Side chains at the interface of a minibinder and a DUF2336 protein

The surface our binder covers is a largely hydrophobic patch of helices and connecting loops, with acidic residues at its rim. It belongs to a DUF2336 domain-containing protein from Hyphomicrobiales. The binder is a helical chain of 91 residues.

Target sequence: MAGRLPPDDAEMRAVYDGLIAAGVKPEPAPPPAPLVPASISDRQFAQVLALDDVVTKAEALAWAARGELPQTLKDALTEIPEAEGQRFGAEMMLSAATLYERSHPLVPMLGALLGYDAAALDDLWTRGAAL

Starting binder: MRRRERRLRRLERNNRQLLEAFEENFGDSPVARLVRREMRRLMAGGTDEVSDADFRELVRAAGEEGDPMPLIALAMFMSNMRKIREVREER

Structure prediction before any mutation:
């Protein structure tokens, strides 16, 4: 057993499985530190979407510089009627956002609209945070 | 024809993912329940149309809760449904 410097995932899995089979309930450990950044800025988000060709570079620049939403989001918001100020409220929420939390409930919706699943969103946040 | 078919399959996949994302990430507030009902109805009927009466109910519920997020999510879903309808109607 001694002498294997990097343990592999199978070794760690076997230790965990043995504890569960023996009836040991792990005490609540603190959650592992997330490998995915918790948030990125609006500029980082717009920039990484442009790098993936999901929005154009012109759209990303306009979004970052003045909060002008890309066409896909503008089109979506036209489904909300203007009555009662609901469309304007939605426009303000999206165009004024400066911090995009990975855990925000609209992030999976936006991802699905743009073609990103959960793993692709984790990758997107990781790449965006490095910008 | 193959390009149209691929685009349609992508939009239909996005549509299913939108419903799944809503069901996984939004709770059971009155406006969220209305939105989930509408999303399921739109998907089952293959339509992007919500009646004026249903929209008034949604807007009123969103205003009473002070929370526009479920309405924004429905708008994203309806936008994708509209694209699906438009692709199906191309000649």
């Amino acid at each position: 057993m001694a002498g294997r410097l990097p343990p592999d995932d199978a070794e760690m899995r076997a230790v965990y499985d043995g504890l569960i089979a023996a009836g040991v309930k792990p005490e609540p450990a603190p959650p592992p530190a997330p490998l995915v950044p918790a948030s990125i800025s609006d500029r980082q988000f717009a920039q990484v979407l442009a790098l993936d060709d999901v929005v154009t570079k012109a759209e990303a620049l306009a979004w970052a510089a003045r909060g002008e939403l890309p066409q896909t989001l503008k089109d979506a918001l036209t489904e909300i009627p203007e009555a009662e100020g609901q469309r304007f409220g939605a426009e303000m929420m999206l165009s004024a956002a400066t911090l995009y939390e990975r855990s925000h409930p609209l992030v999976p919706m936006l991802g699905a609209l743009l073609g990103y699943d959960a793993a692709a969103l984790d990758d997107l946040w990781t790449r965006g945070a490095a910008l | 024809m193959r390009r149209r078919e691929r685009r349609l399959r992508r939009l239909e996949r996005n549509n299913r993912q939108l419903l799944e994302a809503f069901e996984e990430n939004f709770g059971d507030s009155p406006v969220a329940r209305l939105v989930r009902r509408e999303m399921r109805r739109l998907m089952a009927g293959g339509t992007d149309e919500v009646s004026d009466a249903d929209f008034r109910e949604l807007v009123r519920a969103a205003g009473e809760e002070g929370d526009p997020m479920p309405l924004i999510a429905l708008a994203m879903f309806m936008s994708n449904m509209r694209k699906i309808r438009e692709v199906r109607e191309e000649r």

All structures and binding effects here are model predictions, and experiments might show something different.

At the start, binder helix 1 lies along the target helix running from Pro105 to Leu113. Binder helix 4 meets that same helix and reaches across to the target's Ala76, Glu79 and Ile80, while helix 3 sits by the target loop around Pro81. Substitutions are always in the binder. Each mutant is built from, and compared with, the working design, meaning the best one so far.

1. F22Y, F26M, F55E and K83P come first. Phe22 rests on the target's Met109, Phe26 on Pro105, Leu106 and Met109, and Phe55 on Pro81, while Lys83 grazes Thr72. Our model estimates that the set greatly diminishes binding. Met26 keeps only Met109, and other parts of helix 1 lose contacts. A lost ring, a charge beside Pro81 and a proline within helix 4 are all plausible causes.

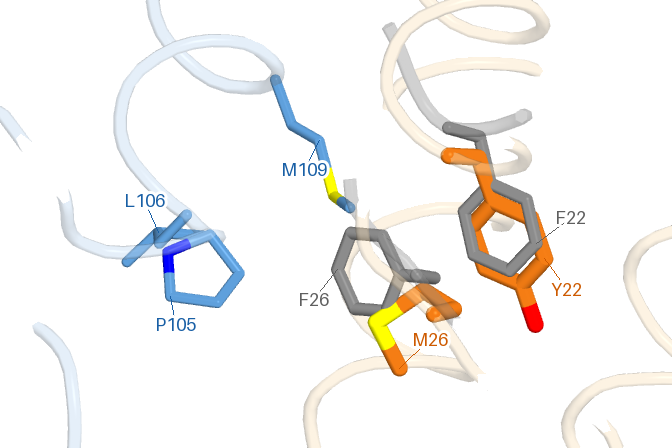
F26M and F22Y near Pro105, Leu106 and Met109, with old side chains in gray, new ones in orange and target residues in blue. Each close-up shows one of several predicted models, with close polar atoms joined by dashes; the discussion ignores those that don't recur across predictions.

2. This mutant combines P68A, M76P, M78L and R82Y. Pro68 touches the target's Met93, and Met76 lies against Met109, Leu110 and Leu113. Met78 and Arg82 both meet Glu79, the arginine through a salt bridge. As modeled, the combination appears to impair binding severely. No reliable bound arrangement emerges. Proline may distort helix 4 at a hydrophobic contact, and tyrosine cannot form the salt bridge.

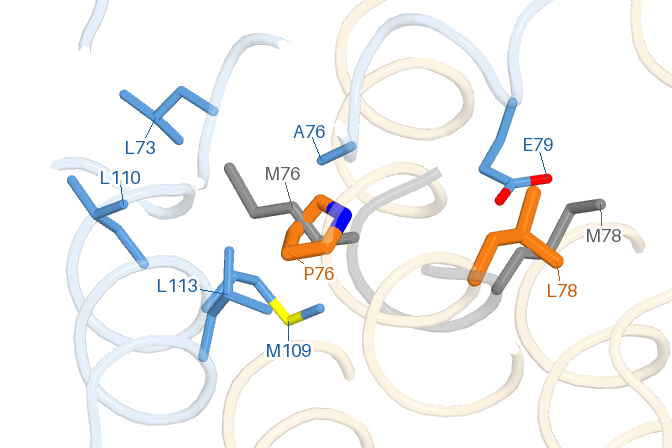
M76P and M78L, overlaid on the working design's pose, with target Glu79, Met109, Leu110 and Leu113.

3. Next are N14R, L18S, F26L and F55L. Asn14 touches the target's Ala112, Leu18 sits on Met109, Ala112 and Leu113, and the phenylalanines cover the Pro105 region and Pro81. The predicted outcome is a large loss of binding. Arg14 reaches Gly115 and Leu55 keeps Pro81, but Ser18 only brushes Ala112 and Leu26 has no lasting contact. Reduced hydrophobic coverage is a likely explanation.

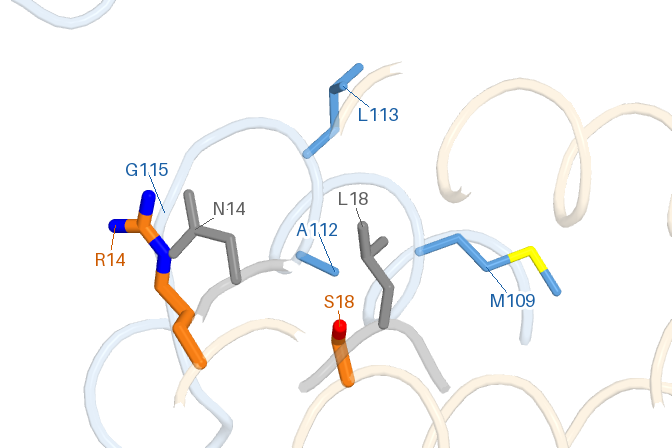
L18S and N14R beside target Met109, Ala112, Leu113 and Gly115.

4. F55W replaces the ring in helix 3 that rests on the target's Pro81. The substitution is predicted to stabilize the complex. Trp55 keeps Pro81 and adds Ile80, so the broader indole ring probably buries more of this nonpolar loop. This mutant becomes the working design.

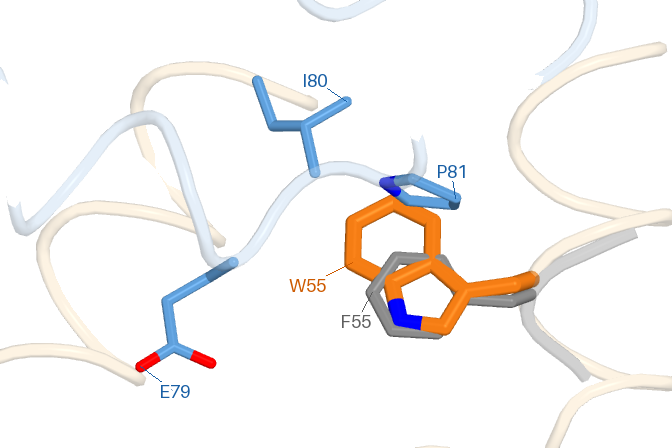
F55W with target Glu79, Ile80 and Pro81.

5. Now we apply Q17L, N25H, V59M and M69D. Gln17 grazes the target's Ala112 and Asp117, Asn25 touches Pro105 and Pro108, and Val59 meets Glu84 and Gln86. Met69 contacts Met93, His104, Pro105 and Leu106. Our model estimates that these changes boost binding, and all four are carried forward. Leu17 settles against Ala112 and Asp117, while the binder's Arg13 gains a salt bridge to Asp117 and a hydrogen bond to the Gly115 backbone. His25 keeps both prolines, Met59 keeps Gln86, and Asp69 retains only Leu106. A better seated helix 1 may outweigh the lost packing, but no single substitution can take the credit.

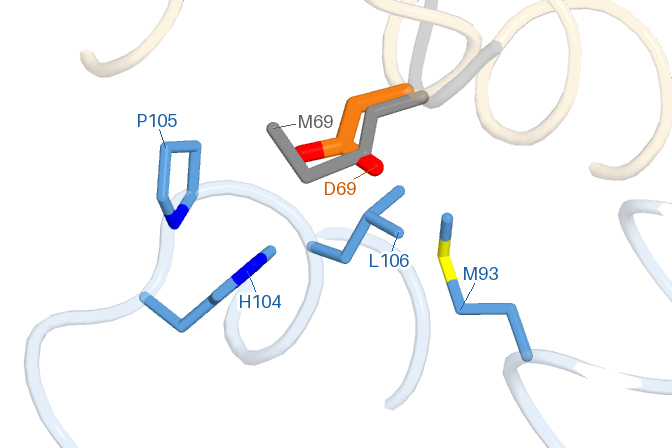
M69D with target Met93, His104, Pro105 and Leu106.

6. M78K puts a positive charge where methionine leans on the target's Glu79. In the model, it appears to leave binding essentially unaffected. Lys78 forms a salt bridge with Glu79, and the binder's Lys83 forms one with Asp75. Exposed ion pairs often barely repay the cost of shedding water, which may apply here. We keep Met78.

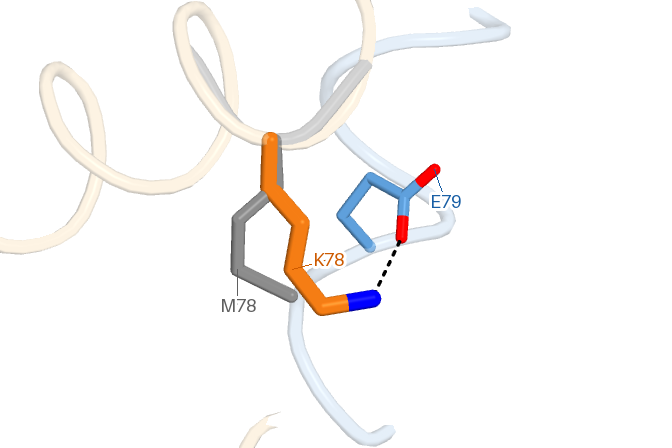
M78K beside target Glu79.

7. Consider L17K, F26Y, W55R and M76F. Leu17 lies on the target's Ala112 and Asp117, Phe26 on Pro105 and Met109, Trp55 on Ile80 and Pro81, and Met76 on Met109, Leu110 and Leu113. The computed outcome is a steep loss of binding. Phe76 reaches additional target residues, Leu73 and Ala76, but Lys17 disengages and Arg13 loses its polar links. Arg55 gives up Ile80 while gaining a hydrogen bond to the Glu79 backbone. The new contacts apparently fail to offset the losses.

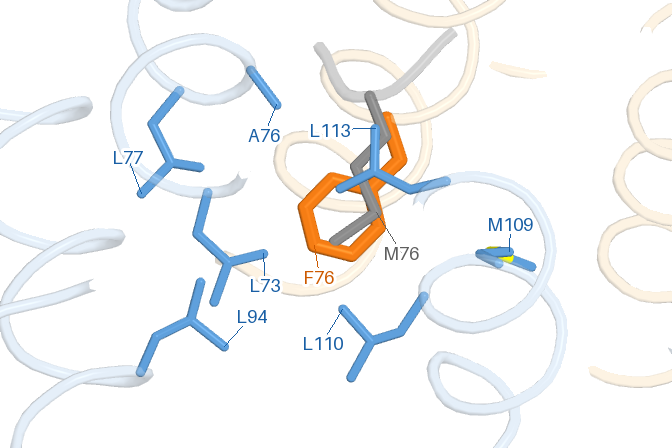
M76F among target Leu73, Ala76, Met109, Leu110 and Leu113.

8. This mutant carries L17N, L18P, F22I and A75D. Leu17, Leu18 and Phe22 line the target surface from Met109 to Asp117, and Ala75 faces Ile80. The set is predicted to destabilize the complex badly. The model cannot place the binder with confidence. Proline could disrupt helix 1, and aspartate would press a charge against an isoleucine.

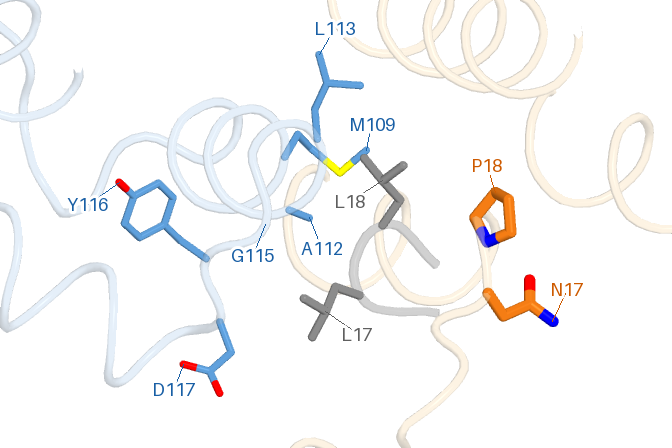
L18P and L17N, overlaid on the working design's pose, with target Met109, Ala112, Leu113 and Asp117.

9. We turn to N14L, L18Y, F22M and L71Y. Asn14 now hydrogen-bonds to the target's Leu113 backbone, Leu18 and Phe22 share Met109, and Leu71 skims Ile80 and Gln86. Our model estimates that binding is sharply diminished. It finds no dependable pose, so explanations are tentative: the Leu14 side chain cannot hydrogen-bond, and Tyr18 may be too bulky.

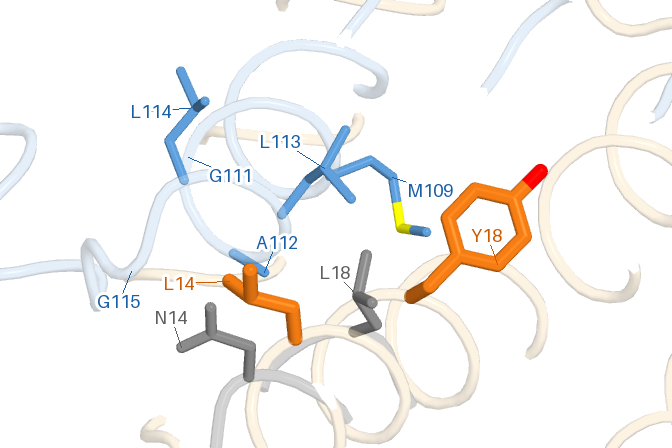
N14L and L18Y, overlaid on the working design's pose, with target Met109, Ala112 and Leu113.

10. K83R exchanges positive side chains at a position that grazes the target's Thr72 and Asp75. The modeled swap appears to leave binding about the same. Arg83 just brushes Thr72, suggesting that this peripheral position contributes little. Lys83 stays.

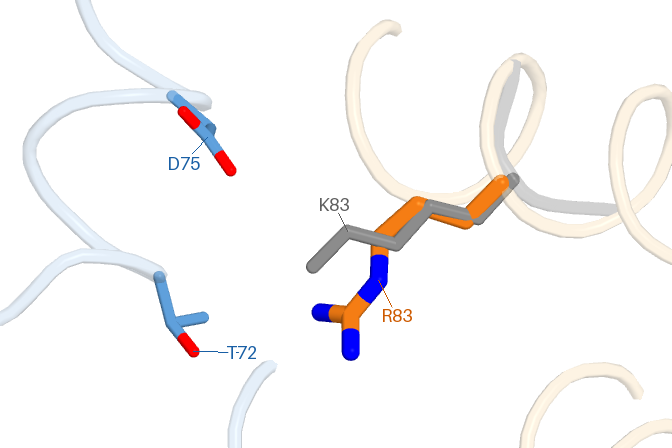
K83R near target Thr72 and Asp75.

11. P68L alters a helix 4 residue that now only skims the target's Gln86. The predicted outcome is no real change in binding. Leu68 lies against Gln86, Gly89 and Met93, and the contacts do not explain why this extra packing brings no benefit. We retain Pro68.

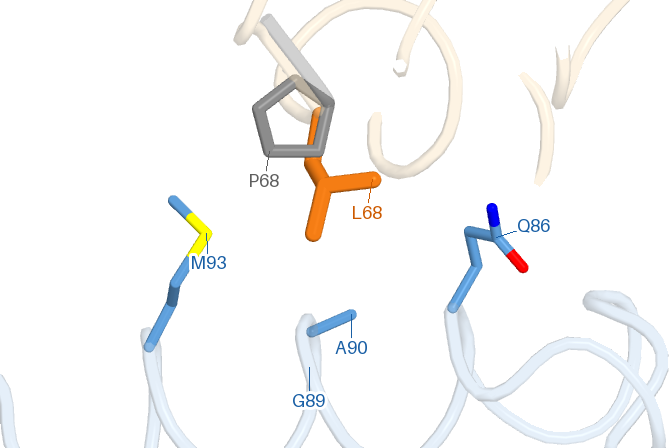
P68L with target Gln86, Gly89 and Met93.

12. L58A shortens a helix 3 side chain with no persistent target contact. The complex is predicted to be about as stable as before. Ala58 also stays clear of the target, which probably explains the indifference. Leu58 remains.

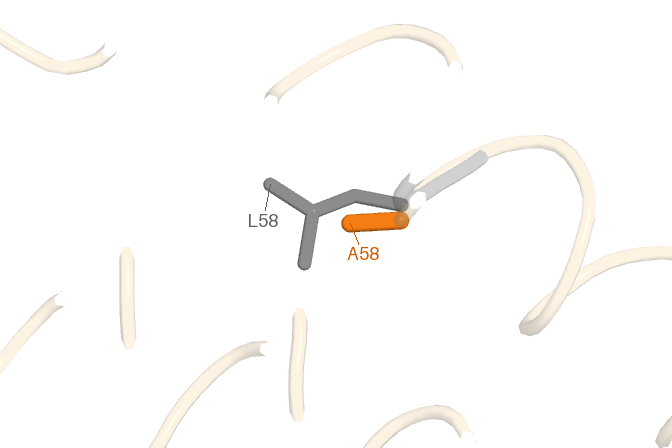
L58A, with no target residue close enough to draw.

13. A32S adds a hydroxyl in helix 2, at a position that does not engage the target. Our model estimates no appreciable change in binding. Ser32 likewise lies outside the interface, and a contact gained between the binder's Leu71 and the target's Gln86 seems to matter little. We keep Ala32.

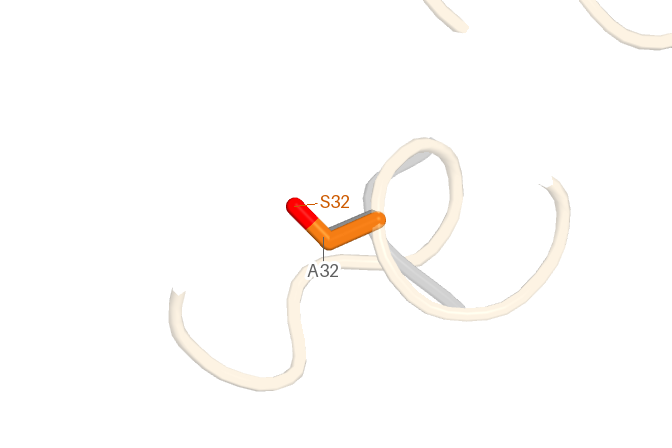
A32S, with no target residue within drawing range.

14. L18E, made alone, replaces the leucine nestled against the target's Met109, Ala112 and Leu113. In the model, it appears to impair binding drastically. No credible bound structure remains. Glutamate would bury a charge among nonpolar side chains, a likely reason that this single change is so costly.

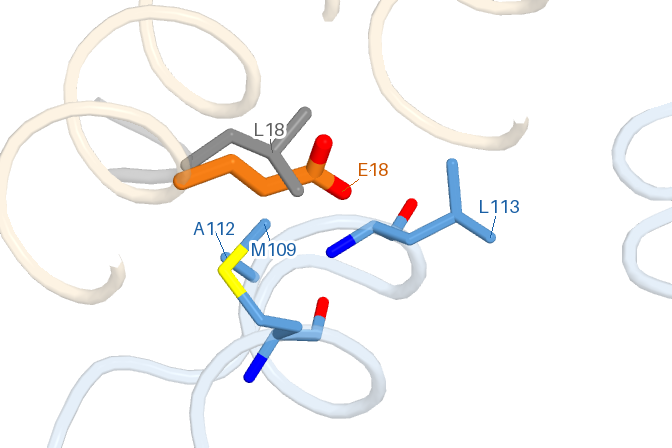
L18E, overlaid on the working design's pose, with target Met109, Ala112 and Leu113.

15. L18F, F26L, L71I and M76F all exchange one hydrophobic residue for another. Leu18, Phe26 and Met76 surround the target's Met109, with Leu18 and Met76 also touching Leu113, while Leu71 skims Ile80 and Gln86. The computed outcome is a loss of binding. Leu26 keeps its partners, Ile71 meets Ile80, and Phe76 adds the target's Leu73 and Ala76, but Phe18 misses Leu113. Shape seems to matter as well as hydrophobicity, though we cannot single out a cause.

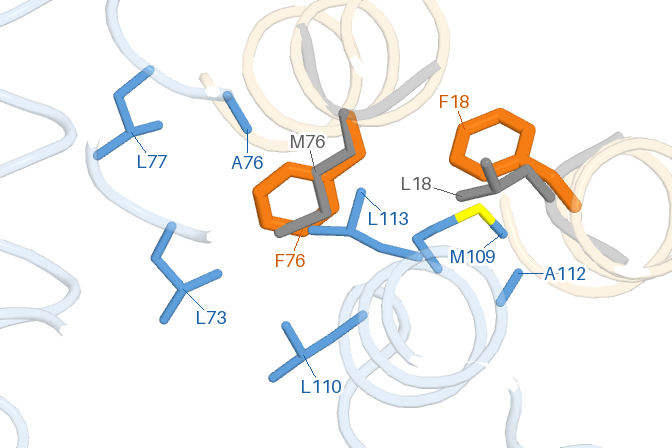
M76F and L18F with target Leu73, Ala76, Met109, Ala112 and Leu113.

16. N14S shortens the residue that hydrogen-bonds to the target's Leu113 backbone. The prediction leaves the stability of the complex essentially unchanged. Ser14 bonds to the backbones of Ala112 and Leu113, so either small polar side chain can probably serve at this helix end. Asn14 stays.

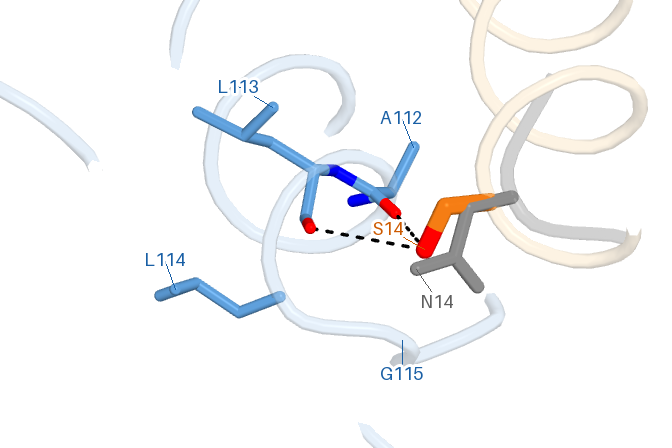
N14S beside target Ala112, Leu113 and Gly115.

17. A21L enlarges a residue that sits against the target's Pro108 and Met109. Our model estimates that it diminishes binding. Leu21 touches only Pro108, and the binder loses the Arg13 links and the contact of Leu17 with Asp117, despite new hydrogen bonds elsewhere. The larger side chain probably nudges helix 1 out of position.

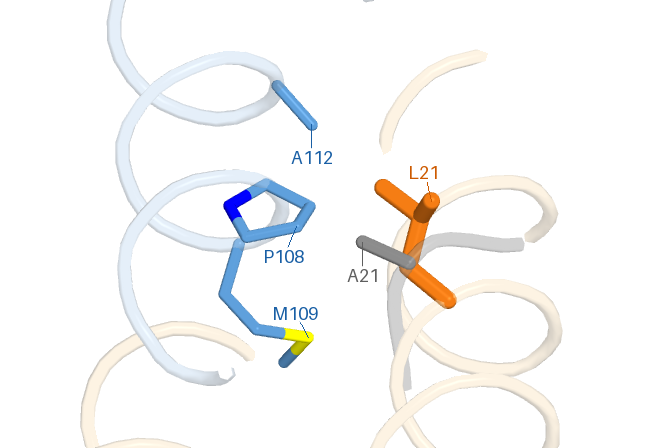
A21L with target Pro108, Met109 and Ala112.

18. Here we make L17N, A21S, I72A and A73G. Leu17 touches the target's Ala112 and Asp117, and Ala21 meets Pro108 and Met109. Ile72 covers Ala90, Met93 and Leu106, while Ala73 rests on Met109. As modeled, the set appears to impair binding heavily. Asn17 disengages, Ser21 keeps only Pro108, Ala72 keeps only Leu106, and Gly73 makes only glancing contact. The Arg13 links also vanish. Smaller or more polar residues likely leave the hydrophobic surface poorly covered.

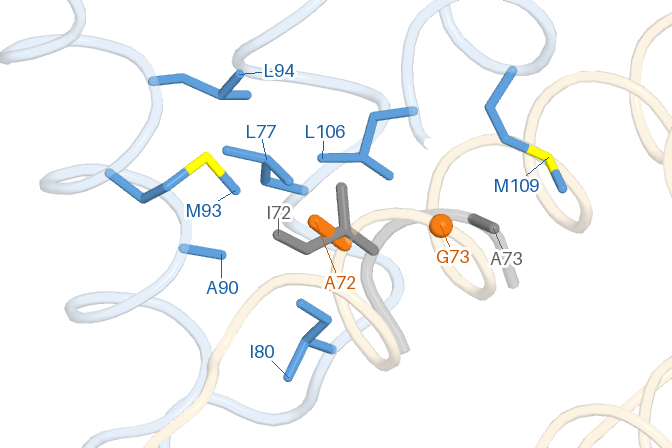
I72A and A73G with target Ala90, Met93, Leu106 and Met109.

19. This mutant combines R13M, H25D, F26N and A73K. Arg13 holds the target's Gly115 and Asp117, His25 rests on Pro105 and Pro108, Phe26 on Pro105 and Met109, and Ala73 on Met109. The predicted outcome is a major loss of binding. The binder has no trustworthy placement. Removing a salt bridge while bringing polar groups onto nonpolar surface could account for this.

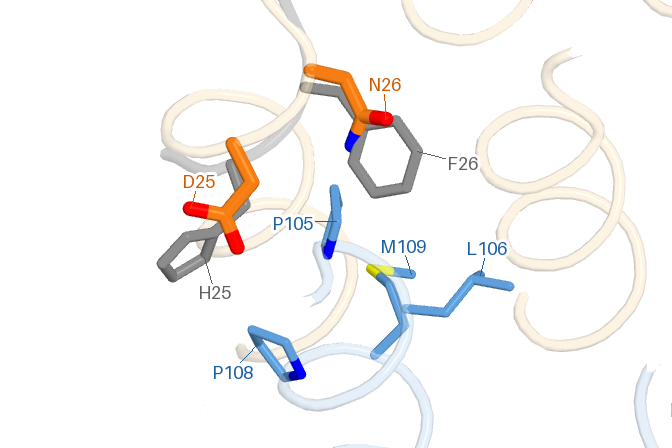
F26N and H25D, overlaid on the working design's pose, with target Pro105, Leu106, Pro108 and Met109.

The best design overall is mutant 5, which carries Q17L, N25H, F55W, V59M and M69D. It is predicted to bind better than the starting design, and its interface is modeled with confidence.

Final binder: MRRRERRLRRLERNNRLLLEAFEEHFGDSPVARLVRREMRRLMAGGTDEVSDADWRELMRAAGEEGDPDPLIALAMFMSNMRKIREVREER

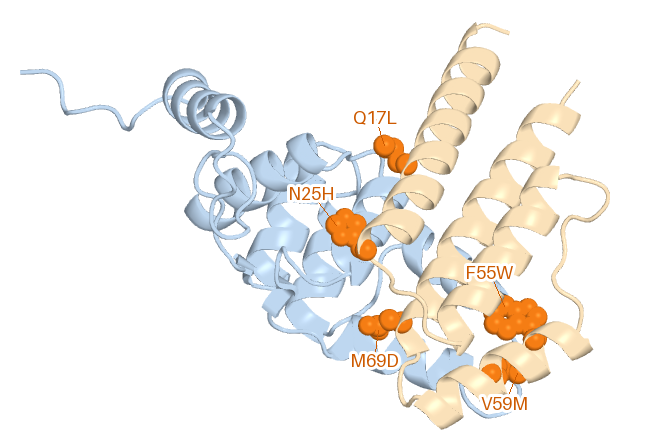
The whole final complex, with the target in pale blue, the binder in pale orange and side chains that differ from the start as orange spheres.

What does this target want? The predictions favor close nonpolar packing around its Met109, Ala112 and Leu113. On the binder, the clearest cases are leucine at 18 and a small alanine at 21. Phe22, Phe26, Ile72, Ala73 and Met76 complete the hydrophobic face, although they were changed only in groups, so their individual importance is less certain. Against the target's Ile80 and Pro81, the predictions favor a broad aromatic ring at 55, with tryptophan preferred to phenylalanine.

At the rim, the favored design pairs Arg13 with the target's Asp117 and Arg82 with its Glu79, and accepts asparagine or serine at 14. Leu17, His25, Met59 and Asp69 are supported as a set. Further salt bridges from 78 or 83, or more packing at 68, bring no predicted gain. The predictions argue against charge at 18 and bulk at 21 and, less directly, against new prolines within the contacting helices and polar residues on the hydrophobic face.